User: How does a binder grip a site where aromatic rings and a strand's hydrogen-bonding backbone lie among charged side chains? My target is a bacterial DUF3768 domain-containing protein, and my binder is a nanobody.

Target: MDAIMNDVKVQRIALLNDAFRKSGFGVVLTCGVQSVHDLQVLLKAVREFNSFDENNDPYGERDFGRINWFGDKVFWKIDYYNRSMDAWEDPLSPNCQRVLTVMLADEY

Starting nanobody: EVQLVESGGGLVQPGRSLTLSCAASGFTIRTYEMGWYRQAPGKQRELVAAIQKDSTKYADSVKGRFTISRDNAKNSIYLQMNSLRPEDTALYYCAARDIFSDYEYWGQGTQVTVSS

Predicted structure:
Amino acid sequence: MDAIMNDVKVQRIALLNDAFRKSGFGVVLTCGVQSVHDLQVLLKAVREFNSFDENNDPYGERDFGRINWFGDKVFWKIDYYNRSMDAWEDPLSPNCQRVLTVMLADEY
Amino acid sequence: EVQLVESGGGLVQPGRSLTLSCAASGFTIRTYEMGWYRQAPGKQRELVAAIQKDSTKYADSVKGRFTISRDNAKNSIYLQMNSLRPEDTALYYCAARDIFSDYEYWGQGTQVTVSS
Repeated sequence: MDAIMNDVKVQRIALLNDAFRKSGFGVVLTCGVQSVHDLQVLLKAVREFNSFDENNDPYGERDFGRINWFGDKVFWKIDYYNRSMDAWEDPLSPNCQRVLTVMLADEY
Repeated sequence: EVQLVESGGGLVQPGRSLTLSCAASGFTIRTYEMGWYRQAPGKQRELVAAIQKDSTKYADSVKGRFTISRDNAKNSIYLQMNSLRPEDTALYYCAARDIFSDYEYWGQGTQVTVSS
């Protein structure tokens, strides 16, 4: 019973994370990523990202990914903050503020 | 087995055109960064053109003269080379780099020689 309820929670988190990422809102770009080739097309590739598996997404939350982009290794990551943006918040809380950060691997 | 097979190289006069083709087998190019690289004698291999999703990138020395294109249905990429110059003389390689991992594949190359 507990494993089934945990799977339901993880599936719900993944749905919220997918919807957030695909929206294009709440995106933070690091300094390095702002200098990459064709940044706006890269950001579209982040919104459309769907290459999750057991190795790169072992908890199934769909909150992290990697894109090789014309010689740059780019990471994107979703973090969960409270409304004051000063502490972690439960990703299922209605008070959760998600932030998507897009960065170079050497900035991580 | 993964293969990249280039074709279309040859000897041409300056100012003329060539089209290179690269046919891929053993994988689907849609999720790869596909590119053309070249290496002249005594020089390091350099990027000529690359295509990934809706983005293309060109070396400064070929901008406006060369065009990379991709045909997902034929699992192939092409390089249209116009206004060829002697300094374009090189062995041209097709390469595929996985967008999501460190895997990459290279062809054997096709020679382009631009000479009077």

Reply: It has to cover the rings while giving nearby polar groups partners. All structures and binding effects here are computed from models of the complex, not measured. Numbering is sequential along each chain, not by an antibody scheme.

The nanobody's CDR1 and CDR2 loops gather around target Phe70, with CDR2 also reaching Trp69 and a neighbouring helix. CDR3 hydrogen-bonds to the target strand at Asn68. Each mutant is compared with the parent, meaning the best design so far.

User: Binder Glu33 lies against target Phe70 and hydrogen-bonds to its backbone, while binder Ile99 touches target Ile67 and pairs backbones with Asn68. Is E33M+I99L likely to harm binding?

Reply: Yes, it is predicted to be harmful. Leu99 keeps the old contacts, while Met33 keeps the packing but loses the hydrogen bond. That loss may matter, although binder Gln52 picks up a bond to the same backbone, so the explanation is incomplete.

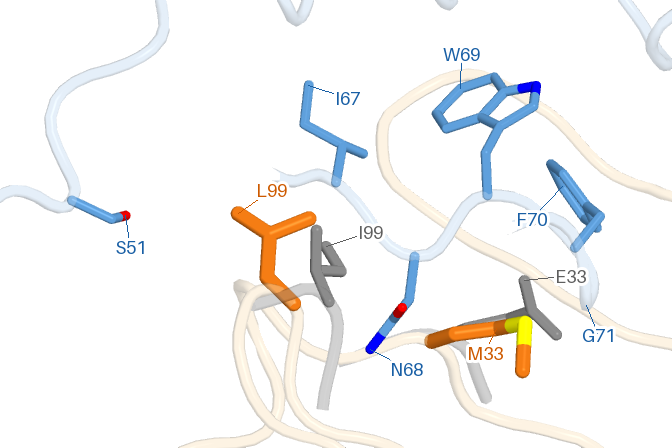
E33M and I99L near target Ile67, Asn68 and Phe70, with old side chains gray, new ones orange and target residues blue. Throughout, dashed lines are the polar contacts of just the one model drawn; a bond that most other predictions lack is treated as absent in the text.

User: Binder Thr56 bonds through its backbone to target His37, and binder Ile99 meets target Ile67 and Asn68. Does predicted binding get worse or better with T56E+I99Q?

Reply: Most likely neither, so the parent stays. Glu56 and Gln99 make the same contacts as before, plausibly because backbone hydrogen bonds can survive a change of side chain.

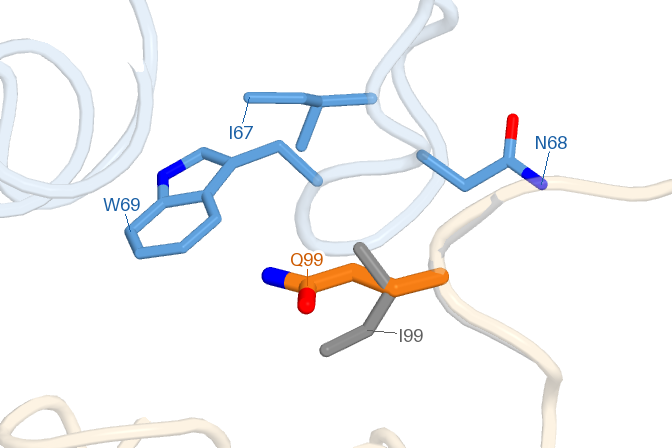
I99Q beside target Ile67, Asn68 and Trp69.

User: Binder Ala50 rests on target Phe70, and binder Ile99 on target Ile67. Could A50I+I99Y boost binding?

Reply: No, predicted binding falls sharply, and the nanobody has no reliable placement. Both side chains grow, so crowding is possible at either position.

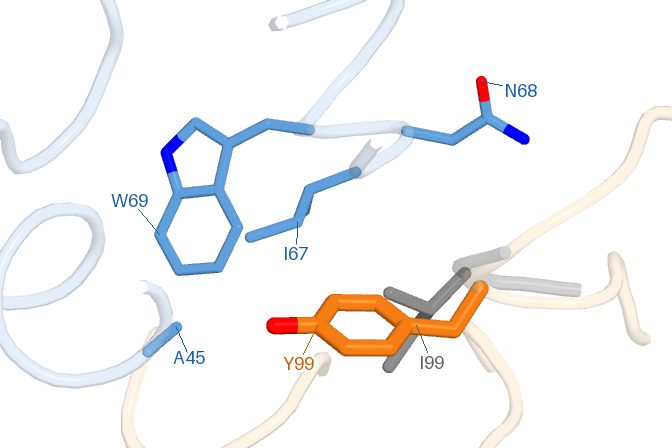
I99Y with target Ala45, Ile67, Asn68 and Trp69.

User: Binder Asp54 forms a salt bridge with target Lys44, and the backbone of binder Asp98 bonds to target Asn68. Is D54G+D98N a predicted gain of affinity?

Reply: Yes, modelled affinity improves, and this mutant becomes the parent. Gly54 gives up the bridge and only grazes target Val41, while Asn98 keeps the backbone bond. Shedding negative charge or freeing the CDR2 turn might help, but the contacts do not explain the gain.

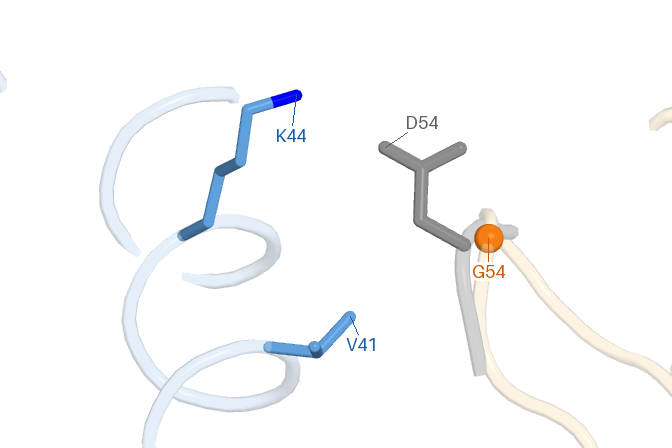
D54G near target Val41 and Lys44.

User: Binder Ser55 hydrogen-bonds to target His37 and Asp38 and nestles against Val41, Trp69 and Phe70. Binder Phe100 lies on target Phe49 and Ser51. Would S55L+F100Q help or hurt?

Reply: Hurt, and badly, in the prediction. Leu55 keeps the nonpolar contacts but loses both hydrogen bonds. Gln100 retains its packing and bonds to the backbone of target Asn50 and Ser51, while binder Asp102 loses its bridge to target Lys73. The new contacts apparently cannot repay those polar losses.

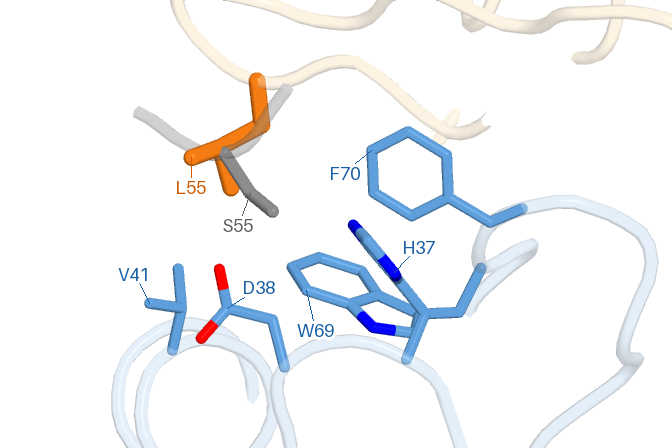
S55L among target His37, Asp38, Val41, Trp69 and Phe70.

User: Binder Thr56 has its backbone bond to target His37, and binder Asp102 pairs with target Arg66 and Lys73. Is T56K+D102L likely to strengthen binding?

Reply: No, it is expected to weaken it greatly, with no dependable pose. Leucine cannot form salt bridges, and the added lysine makes the binder more positive still, which may suit this partly basic site poorly.

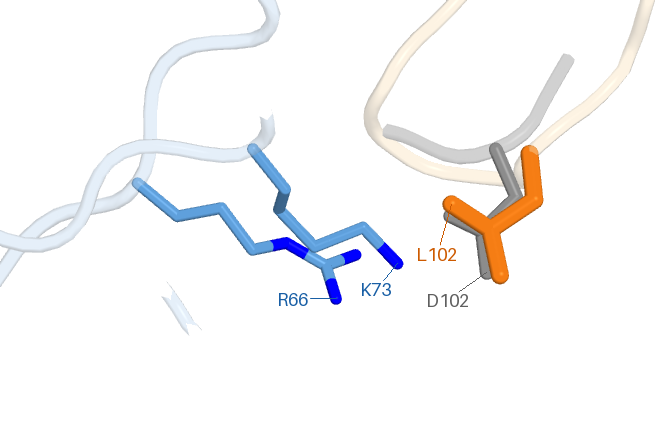
D102L overlaid on the parent's pose, near target Arg66 and Lys73.

User: Binder Ile51 just brushes target Phe70, and binder Ser55 bonds to target His37 and Asp38. Is I51V+S55N likely to be harmful?

Reply: Yes, severely so in the model, which finds no convincing complex. Asparagine is polar but larger than serine, so position 55 may need smallness as well as hydrogen bonding.

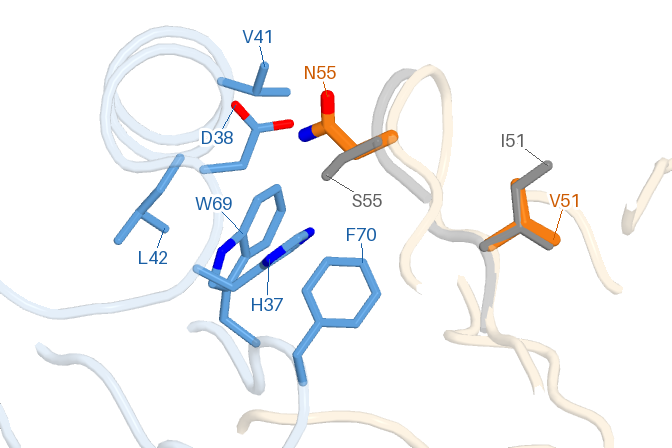
I51V and S55N overlaid on the parent's pose, near target His37, Asp38 and Phe70.

User: Binder Ala50 and Lys57 both touch target Phe70, the lysine also meets target His37, and binder Phe100 covers target Phe49 and Ser51. Is binding expected to get worse or better with A50K+K57Q+F100Y?

Reply: Much worse, by prediction. No trustworthy pose emerges. A long, charged lysine may fit poorly where alanine meets the ring, but the three mutations cannot be separated.

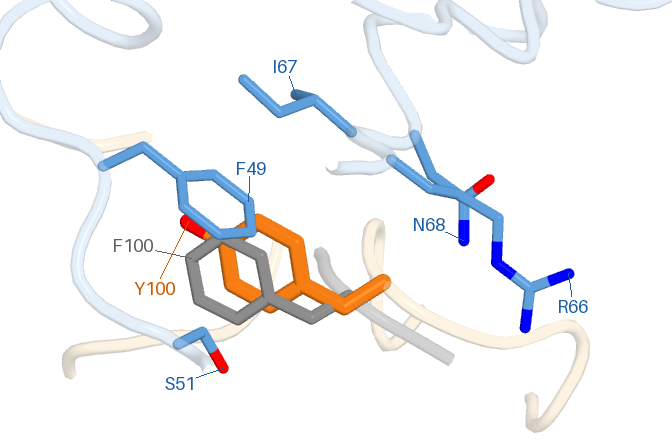
F100Y overlaid on the parent's pose, near target Phe49, Ser51 and Arg66.

User: In this parent, binder Ile51 grazes target Phe70, and binder Lys53 skims target Val41, Ala45 and Trp69. Binder Ile99 holds only its backbone bond to target Asn68. Could I51V+K53L+I99M boost binding?

Reply: Yes, a boost is predicted, and all three mutations carry forward. Val51 and Leu53 still make only light contact, while Met99 keeps the bond and adds packing against target Ile67. Its flexible, unbranched chain may settle better along the strand, though its contribution is not isolated. The gain comes despite binder Glu33 losing its bond to target Phe70. Since Val51 is tolerated here, Asn55 looks the likelier problem in I51V+S55N.

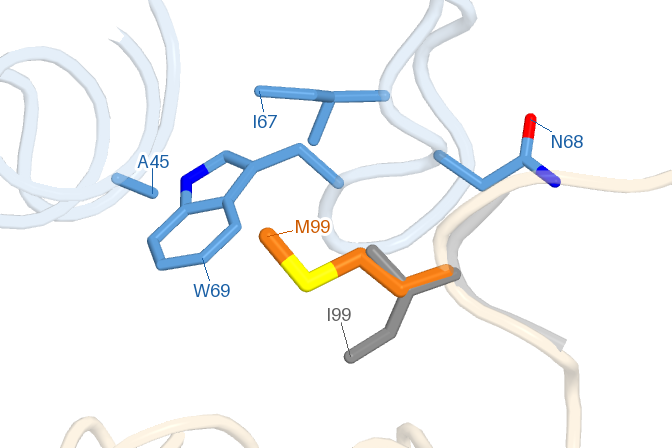
I99M beside target Ala45, Ile67, Asn68 and Trp69.

User: Binder Glu33 leans on target Phe70, which binder Val51 brushes. Binder Gln52 touches target Trp69 and Phe70 and bonds to the Asn68 backbone. Is E33M+V51I+Q52I a predicted gain of affinity?

Reply: No, computed affinity drops steeply. Met33 and Ile51 keep their contacts, and Ile52 meets both rings without the hydrogen bond. That loss, isoleucine's branching near the backbone or the removal of glutamate could each contribute.

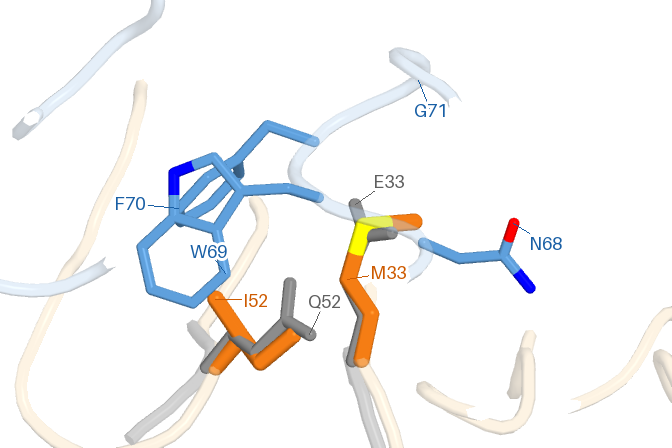
Q52I and E33M near target Asn68, Trp69 and Phe70.

User: Binder Glu33 and Gln52 have those same contacts, and binder Asn98 bonds through its backbone to target Asn68. Would E33W+Q52L+N98D help or hurt?

Reply: It is predicted to hurt greatly, leaving the binding geometry unresolved. Tryptophan may be too bulky beside target Phe70, and restoring the charge at binder position 98 could add a cost.

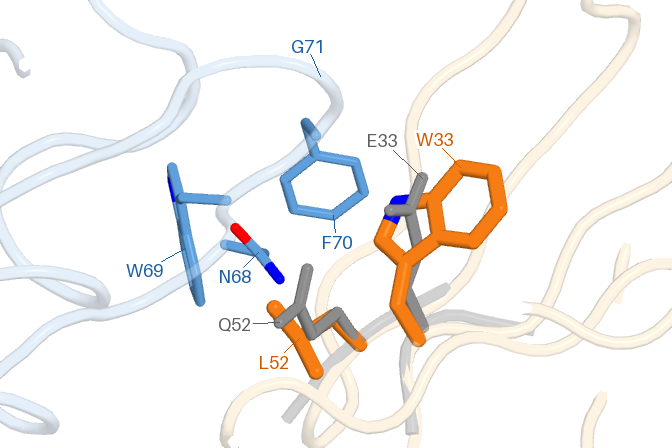
Q52L and E33W overlaid on the parent's pose, near target Asn68, Trp69 and Phe70.

User: Binder Glu33 touches target Phe70, and binder Met99 meets target Ile67 and Asn68. Is E33M+M99L likely to strengthen binding?

Reply: No, modelled binding is far weaker. Met33 still touches the ring, and Leu99 keeps the backbone bond but loses the Ile67 packing. This residue pair also fares poorly in the starting design, where that packing survives, so losing glutamate may be part of the cost.

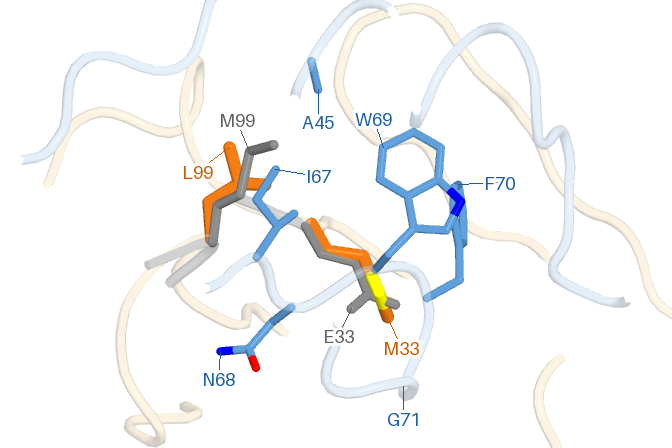
M99L and E33M near target Ile67, Asn68 and Phe70.

User: Binder Glu33 sits against target Phe70, and binder Asp102 now bridges to target Arg66. Is E33N+D102R likely to be harmful?

Reply: Yes, the predicted harm is large, and no credible pose remains. Arg102 would put a positive charge beside the target's arginine, so repulsion is a reasonable guess, with Asn33 possibly contributing.

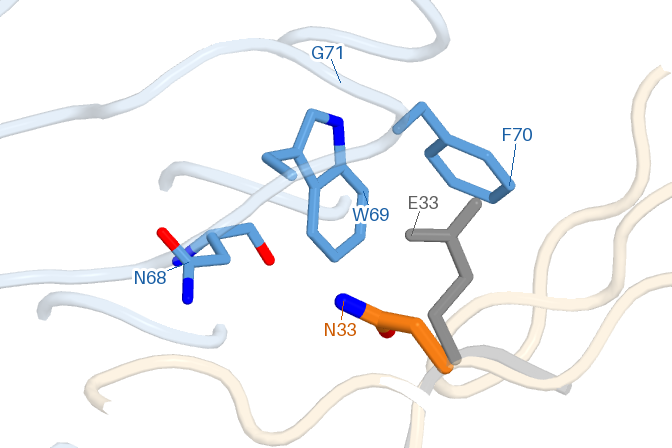
E33N overlaid on the parent's pose, near target Trp69, Phe70 and Gly71.

User: Binder Gln52 contacts target Trp69 and Phe70 and bonds to Asn68, while binder Gly54 has no consistent partner. Does predicted binding get worse or better with Q52L+G54D?

Reply: Better, most likely, and this becomes the parent. Leu52 loses the hydrogen bond but stays on both rings, and Asp54 only skims target Val41 and Lys44. Binder Glu33 regains its bond to target Phe70, and binder Leu53 settles against target Trp69.

Leucine's nonpolar shape may suit the rings, although the two mutations share the credit. The result also suggests that the earlier mutants with Ile52 or Leu52 suffer from something beyond the lost glutamine bond.

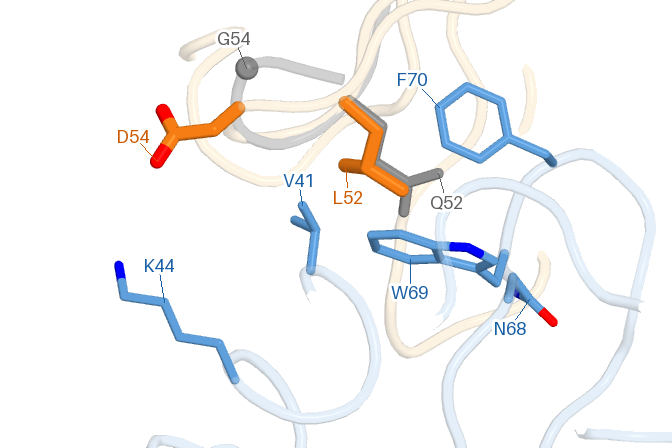
Q52L and G54D with target Val41, Lys44, Trp69 and Phe70.

User: Binder Ala50, Ser55 and Lys57 all touch target Phe70. The last two also meet target His37, and the serine bonds to target Asp38. Could A50Y+S55Y+K57S boost binding?

Reply: No, a large reduction is predicted, without a reliable arrangement of the chains. Two tyrosines probably overfill the space around target Phe70, while the shorter Ser57 may give up packing.

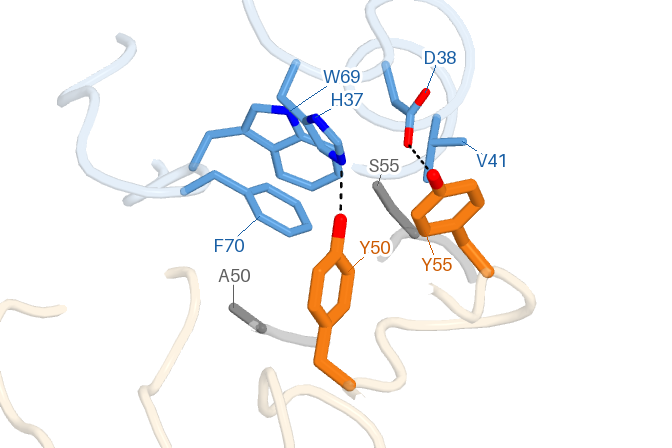
S55Y and A50Y near target His37, Asp38, Trp69 and Phe70.

User: Suppose binder Lys57 stays, and only Ala50 and Ser55, both against target Phe70, change. Is A50F+S55F a predicted gain of affinity?

Reply: No, expected affinity is far lower, and the pose is again uncertain. Rings at these two positions are damaging even with the lysine intact, which supports crowding as the cause.

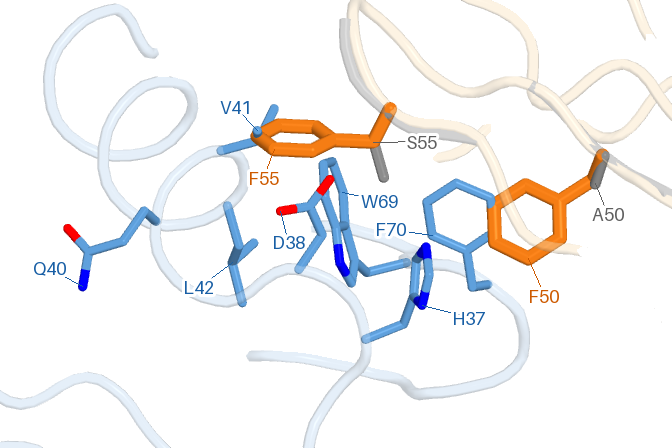
S55F and A50F overlaid on the parent's pose, near target His37, Val41, Trp69 and Phe70.

User: Binder Leu53 and Met99 both touch target Trp69, and the methionine also meets target Ile67 and Asn68. Would L53R+M99I help or hurt?

Reply: Hurt, by a wide predicted margin. Arg53 reaches target Ala45 and forms a salt bridge with Glu48, but Ile99 keeps only its backbone bond. Binder positions 53, 55 and 99 all lose their packing on target Trp69, which seems to outweigh the new bridge.

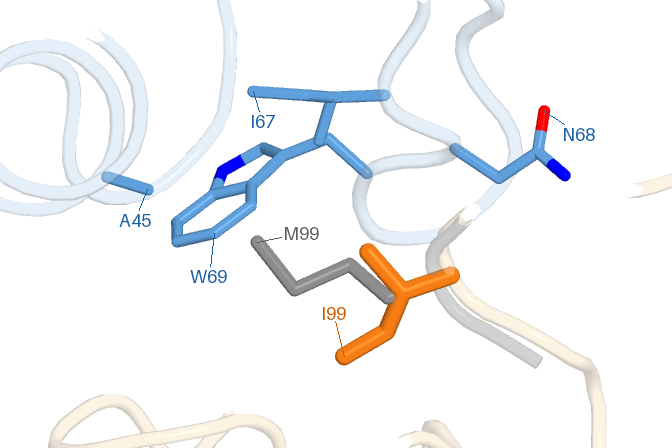
M99I beside target Ala45, Ile67, Asn68 and Trp69.

User: Binder Ser55 bonds to target His37 and Asp38, and binder Phe100 rests on target Phe49 and Ser51. Is S55Y+F100N likely to strengthen binding?

Reply: No, computed binding is much weaker, with no well-defined complex. Tyrosine probably cannot fit the serine's niche, and asparagine offers less packing surface than phenylalanine.

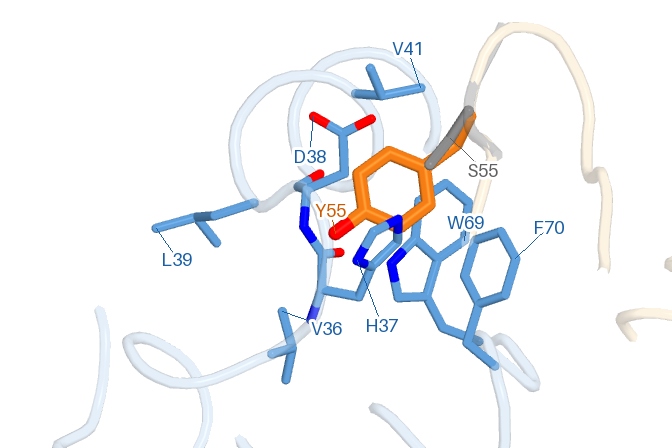
S55Y overlaid on the parent's pose, near target His37, Asp38, Val41 and Trp69.

User: Which design ranks highest overall?

Reply: The Q52L+G54D mutant, whose predicted binding is far better than the start's and whose interface is modelled with confidence. With Asp54 restored, it differs from the start by I51V+Q52L+K53L+D98N+I99M.

Its sequence: EVQLVESGGGLVQPGRSLTLSCAASGFTIRTYEMGWYRQAPGKQRELVAAVLLDSTKYADSVKGRFTISRDNAKNSIYLQMNSLRPEDTALYYCAARNMFSDYEYWGQGTQVTVSS

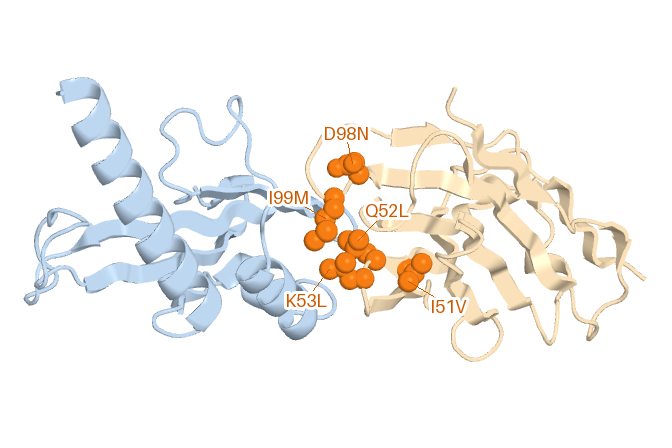
The final complex, with the target pale blue, the binder pale orange and side chains that differ from the start as orange spheres.

User: What does this target want from a binder?

Reply: The predictions favor medium-sized nonpolar side chains around target Ile67, Trp69 and Phe70, supplied by binder Leu52, Leu53 and Met99. They favor small residues close by: binder Ala50 against target Phe70, and binder Ser55 bonding to target His37 and Asp38. Binder Glu33 and Lys57 complete the packing around that ring.

In CDR3, binder Asn98, Met99 and Ser101 hold target Asn68 through backbone hydrogen bonds. Binder Phe100 supplies a ring against target Phe49, and binder Asp102 a negative charge for target Lys73.

The predictions argue against enlarging binder positions 50 and 55, removing the acids at 33 and 102, or trading packing on target Trp69 for a salt bridge. Because every mutant combines mutations, these preferences for individual positions remain inferences.